# Nanobody edits against SLOW GREEN 1

The surface this nanobody covers is mostly helical, with adjoining loops, and mixes nonpolar side chains with polar and charged ones. It belongs to Protein SLOW GREEN 1, chloroplastic-like, from flowering plants (Mesangiospermae).

Target sequence: MIQGLAMVMHKNHEGPAVFEMLDRALELARSEKKVNEERNIRILTAQMHVVKGELEEALEKFQALINENPRDFRPYLCQGIVYSLLDKEKEALEQFEIYQSLVPEEFPQKKFLDDVILSARTESKQQLEKELQS

Starting nanobody: EVQLLESGGGEVQPGGSLRLSCAASGFTISSATMSWYRQAPGKQREWVSVITSDGNIDYAESVKGRFTISRDNAKNTLYLQMSSLRAEDTAVYYCTSLQLKPDDKGRTKLYWGQGTLVTVKP

This is the structural model for those sequences.
Amino acid sequence: MIQGLAMVMHKNHEGPAVFEMLDRALELARSEKKVNEERNIRILTAQMHVVKGELEEALEKFQALINENPRDFRPYLCQGIVYSLLDKEKEALEQFEIYQSLVPEEFPQKKFLDDVILSARTESKQQLEKELQS
Amino acid sequence: EVQLLESGGGEVQPGGSLRLSCAASGFTISSATMSWYRQAPGKQREWVSVITSDGNIDYAESVKGRFTISRDNAKNTLYLQMSSLRAEDTAVYYCTSLQLKPDDKGRTKLYWGQGTLVTVKP
């Protein structure tokens, strides 16, 4: 899942083919009633919308995933990242707080995810400071 | 103004029972995803149980079979019935609400109560 987020963010030049592949995988998962696989595919699809800059659509898709399973930390983390990209720091921090409340302390990839959060916030602040100085 | 007010905490012997209450105001609890969290001394806050707006219920593995979440929509109150309590259940228990704010369309917000202390004697 985390590896999938990084992959989606780096493969933007193959966007249409990736969406077509995800749509076919989703249809297969639904027809075979693989609920966990279906949900993973929907997460990846929403992350691809983020890579394409379709931020409001991504927020909506993550919200639907939240409403179906409020214990899943992944959509909250992704919404936090999207709000950071939108320079909505308050909203980002609130979603990151929910993510942190749900992720287990001993989760193996927690340090990596925390670094992603810090990177997204740092880049937003640096871009703002650059614009004010120019 | 959203407010969550927990009560019902206290001291109990191992194997005992307590019922926690969370009185909600400023919103209708049936429109939100309501949860219980707990934080033991020196540990990170952990999720305990959830009841979604459409009534789906789940529990952390460590409390499954011993704790029961419920709500009374007429009293706008969330409950956690705890039984077969153990020393490791000692924590401050928090009521939470995940809901859309009227002023922040399309975004889930997390609201916390102040917590109620549950102590299970060794």

All structures and outcomes here are computed predictions, plausible but untested by experiment. Numbering is sequential along each chain and follows no antibody scheme. Each design is made from the best one so far, called the parent.

## Design 1: T to I at position 33

Q: What does T to I at position 33, in CDR1, do?

A: It is predicted to impair binding. The parent's T33 rests against target P70, while the variant has no reliable placement. Extra bulk or the missing hydroxyl may be responsible. T33 stays.

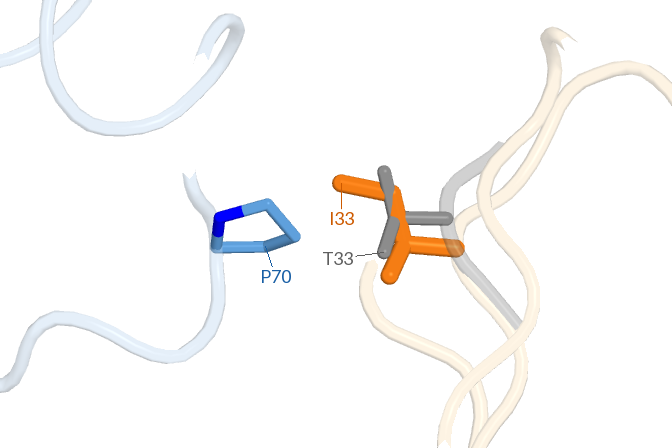
T to I at position 33 beside target P70, with the old side chain gray, the new one orange and target residues blue. These views use one predicted model apiece and draw its polar contacts as dashes; the discussion ignores those that don't recur across predictions.

## Design 2: L to S at position 110

Q: How does L to S at position 110, in CDR3, fare?

A: The model predicts impaired binding and cannot place the variant with confidence. Binder L110 lies against target I98, and serine is probably too short and polar to replace that hydrophobic contact. The edit is dropped.

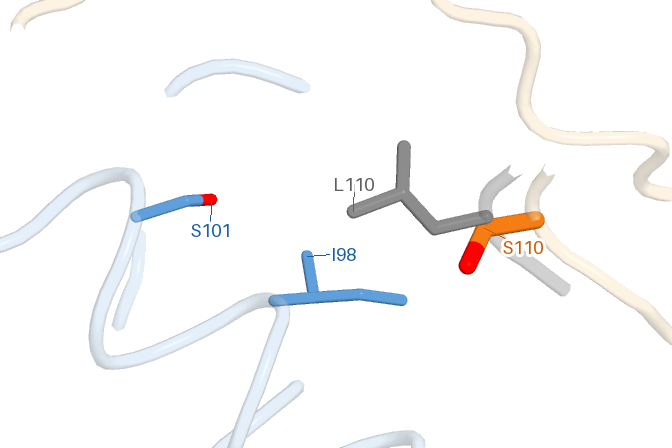
L to S at position 110, overlaid on the parent's pose, with target I98 and S101.

## Design 3: T to F at position 33, R to S at position 107

Q: What follows from T to F at position 33 together with R to S at position 107, in CDR3?

A: The pair is predicted to impair binding. In the parent, T33 meets target P70, while R107 lies along target Y83, E91 and Q95 and forms a salt bridge with E94. Serine lacks that reach and charge, and phenylalanine may crowd P70. With the pose uncertain, neither edit can be singled out, and neither is kept.

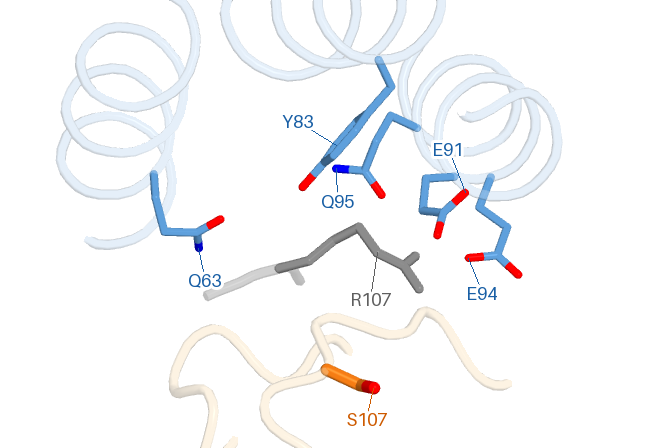
R to S at position 107, overlaid on the parent's pose, with target Y83, E91, E94 and Q95.

## Design 4: R to W at position 107

Q: What about R to W at position 107 alone?

A: Impaired binding is predicted, so R107 remains. Tryptophan offers a broad packing surface but cannot form arginine's salt bridge with target E94. No dependable pose emerges, though the result suggests that size cannot replace charge here.

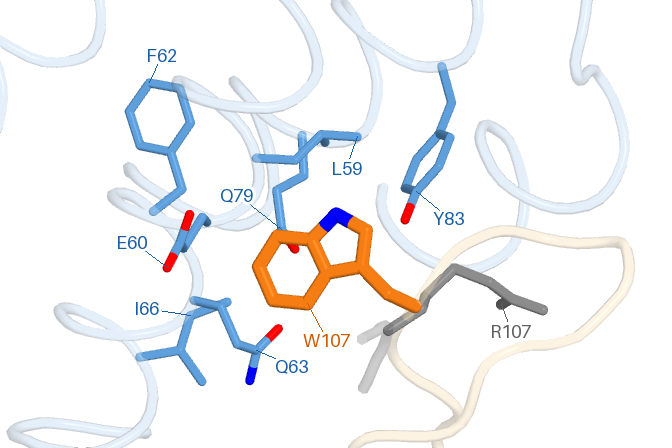
R to W at position 107, overlaid on the parent's pose, with target residues including F62, Q63, I66 and Y83.

## Design 5: D to Y at position 58, R to Y at position 107

Q: How do D to Y at position 58, in CDR2, and R to Y at position 107 affect the design?

A: Together they are predicted to impair binding. In the parent, D58 forms a salt bridge with target R71, as R107 does with target E94. Neutral tyrosines preserve neither, which may explain the unsettled pose, although each edit's share is unknown. Both are discarded.

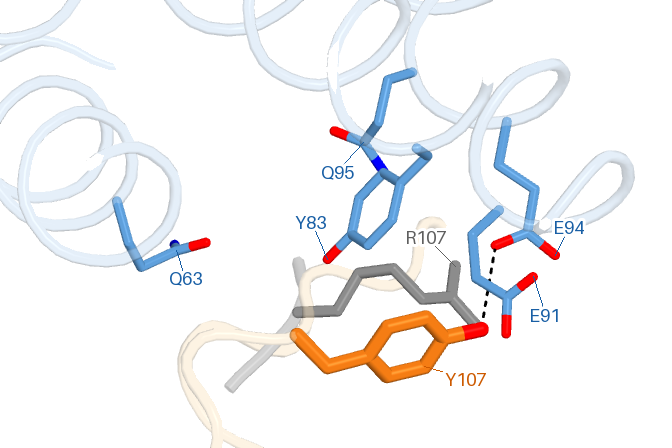
R to Y at position 107, with target Y83, E91, E94 and Q95.

## Design 6: T to Y at position 108

Q: What is the effect of T to Y at position 108, in CDR3?

A: This edit is predicted to impair binding and is set aside. Binder T108 hydrogen-bonds to target Q63. The variant's placement is uncertain, but tyrosine carries its hydroxyl much farther out and may not fit threonine's space.

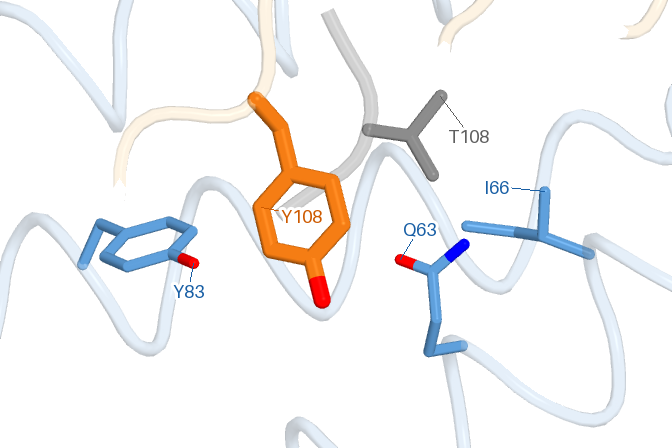
T to Y at position 108, overlaid on the parent's pose, with target Q63, I66 and Y83.

## Design 7: T to I at position 108

Q: And T to I at position 108?

A: The prediction is impaired binding, with no clear pose. Isoleucine keeps threonine's branched shape but has no hydroxyl to offer target Q63, which suggests that the hydrogen bond matters. T108 stays.

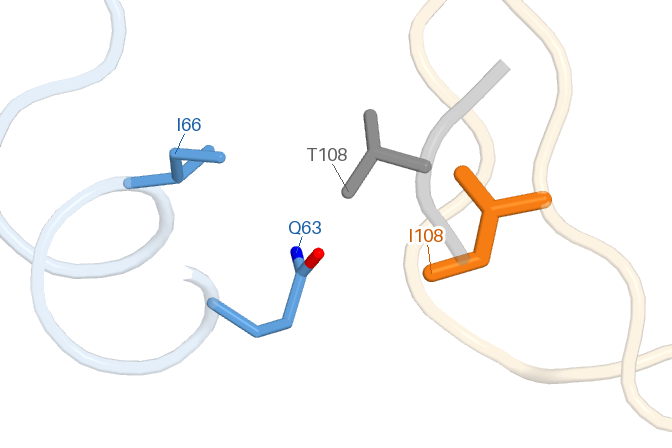
T to I at position 108, overlaid on the parent's pose, with target Q63 and I66.

## Design 8: L to Y at position 110

Q: What does L to Y at position 110 do?

A: Tyrosine is predicted to impair binding, leaving the parent unchanged. Its rigid ring may fit against target I98 less well than leucine's aliphatic chain, though there is no trustworthy pose to confirm this.

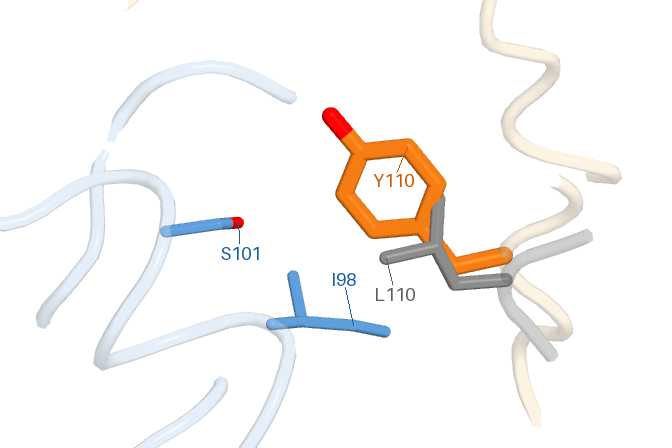
L to Y at position 110, with target I98 and S101.

## Design 9: K to G at position 105, L to M at position 110

Q: What happens when CDR3 takes both K to G at position 105 and L to M at position 110?

A: The pair is predicted to improve binding greatly, and this design becomes the parent. M110 keeps leucine's contact with target I98 and also reaches S101. Binder position 105 has no steady target contact before or after. Elsewhere, binder R107 gains a hydrogen bond to target Q95, while binder W112 loses one to target E97.

Flexible methionine may follow the helix surface more closely, and glycine may let the loop settle differently. Neither edit is tested alone, so the gain belongs to the pair.

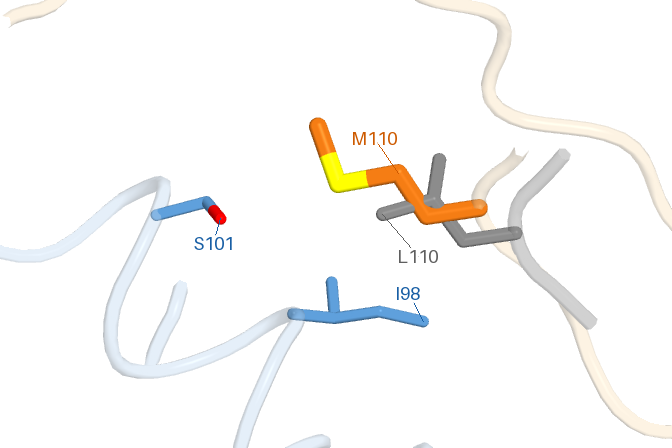
L to M at position 110, with target I98 and S101.

## Design 10: G to N at position 106

Q: How does G to N at position 106, in CDR3, fare?

A: It is predicted to improve binding and is carried forward. Glycine and asparagine both only graze target Q63, so the contacts do not explain the gain.

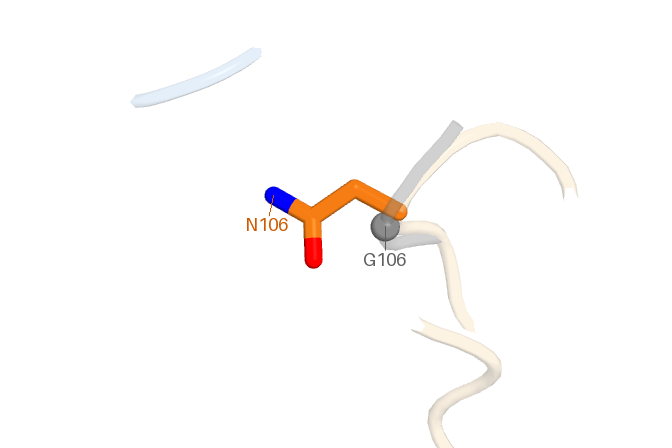
G to N at position 106, with no target residue near enough to draw.

## Design 11: L to K at position 100, T to I at position 108

Q: What comes of combining L to K at position 100 and T to I at position 108, both in CDR3?

A: Severely impaired binding is predicted, and both edits are dropped. The parent's L100 rests on target Q63, while its T108 makes backbone and side-chain hydrogen bonds with Q63 and nestles against target I66 and Y76. The variant cannot be placed reliably. Losing the hydroxyl probably contributes, as in design 7, but lysine's part is unresolved.

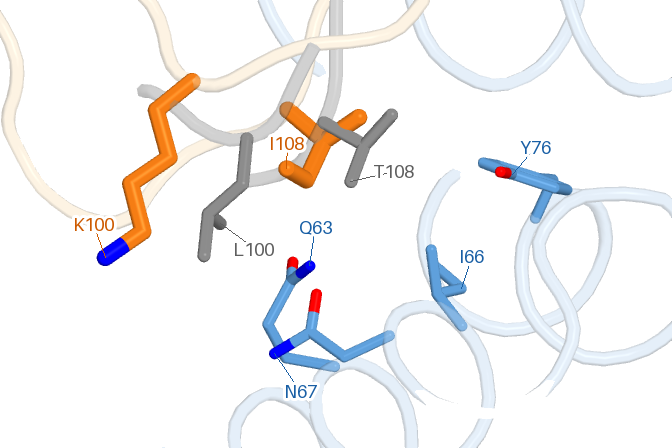
L to K at position 100 and T to I at position 108, with target Q63, I66, N67 and Y76.

## Design 12: K to R at position 109

Q: What is the effect of K to R at position 109, in CDR3?

A: It is predicted to impair binding sharply. Lysine only brushes target E94 and I98, whereas arginine lies against E94 and forms a salt bridge with it. However, binder R107 loses its hydrogen bond to target Q95, and binder T108 its backbone hydrogen bond to target Q63. The new pairing may pull the loop out of position. K109 stays.

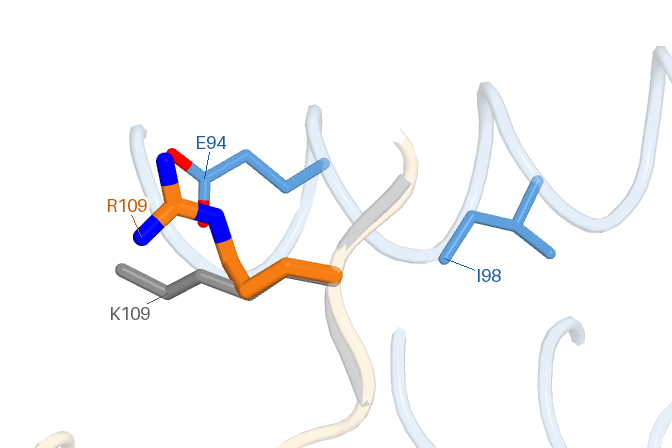
K to R at position 109, with target E94 and I98.

## Design 13: L to Y at position 98

Q: What about L to Y at position 98, in CDR3?

A: The model predicts greatly impaired binding, so leucine remains. Binder L98 touches both target P70 and I98. The variant has no convincing pose, perhaps because tyrosine is too large or too polar for that hydrophobic space.

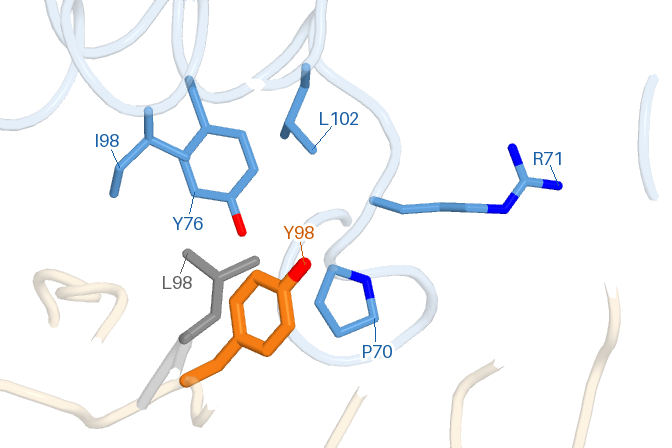
L to Y at position 98, with target P70, R71, Y76, I98 and L102.

## Design 14: T to V at position 33, M to R at position 110

Q: How do T to V at position 33 and M to R at position 110 fare together?

A: They are predicted to impair binding severely, and neither is kept. In the parent, T33 lightly touches target P70 and R71, and M110 covers target I98 and S101. Arginine would bring charge to a hydrophobic contact, while valine removes a hydroxyl. Either could matter, and the variant's placement is unresolved.

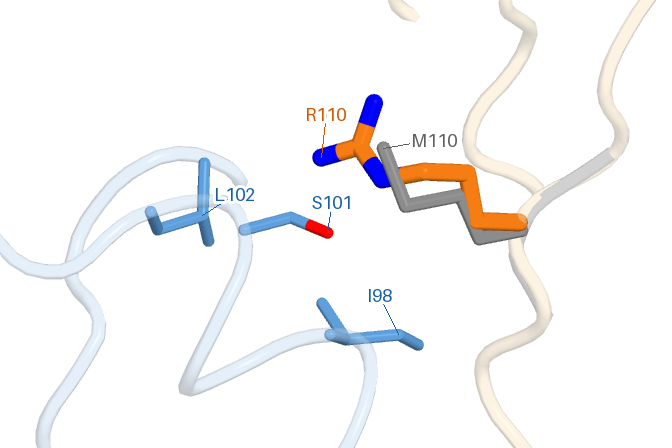
M to R at position 110, overlaid on the parent's pose, with target I98, S101 and L102.

## Design 15: L to W at position 100

Q: What does L to W at position 100 do?

A: Tryptophan is predicted to improve binding and is kept. It retains leucine's contact with target Q63 and extends to N67. Its broad ring plausibly spans these amide side chains, about a helical turn apart.

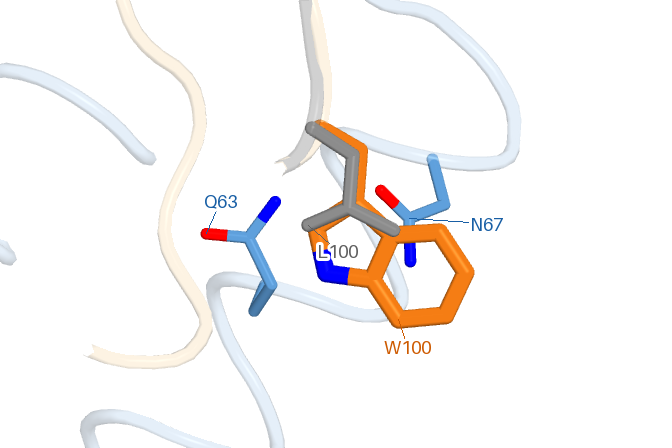
L to W at position 100, with target Q63 and N67.

## The resulting nanobody

Design 15 is the best overall and is predicted to bind far better than the start. It carries L to W at position 100, K to G at position 105, G to N at position 106 and L to M at position 110.

Final sequence: EVQLLESGGGEVQPGGSLRLSCAASGFTISSATMSWYRQAPGKQREWVSVITSDGNIDYAESVKGRFTISRDNAKNTLYLQMSSLRAEDTAVYYCTSLQWKPDDGNRTKMYWGQGTLVTVKP

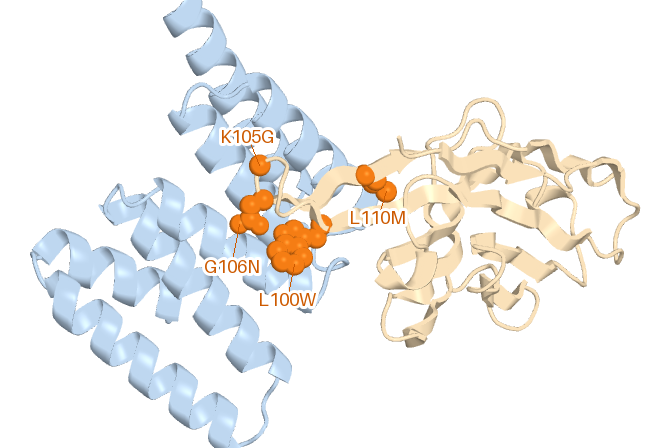
The whole final complex, with the target pale blue, the binder pale orange and side chains that differ from the start as orange spheres.

## What this target wants

The predictions favor an interface carried largely by CDR3. It suits aliphatic L98 against target P70 and I98, flexible M110 against target I98 and S101, and broad W100 over target Q63 and N67. For polar contacts, the predictions favor long, positive R107 near target E94 and Q95, and small, hydroxyl-bearing T108 at target Q63. Binder G105 and N106 belong to the best loop despite little direct contact.

Outside CDR3, binder T33, Y37, W47 and V50 gather around target R71, with Y37 also reaching target S101. Of these, only position 33 is varied, and no design replacing its small polar threonine is favored.

The predictions argue against tyrosine at binder positions 98, 108 or 110, serine at 110, and losing the charge at 107 or the hydroxyl at 108. They also disfavor arginine at 109, where a new salt bridge comes with the loss of neighboring hydrogen bonds.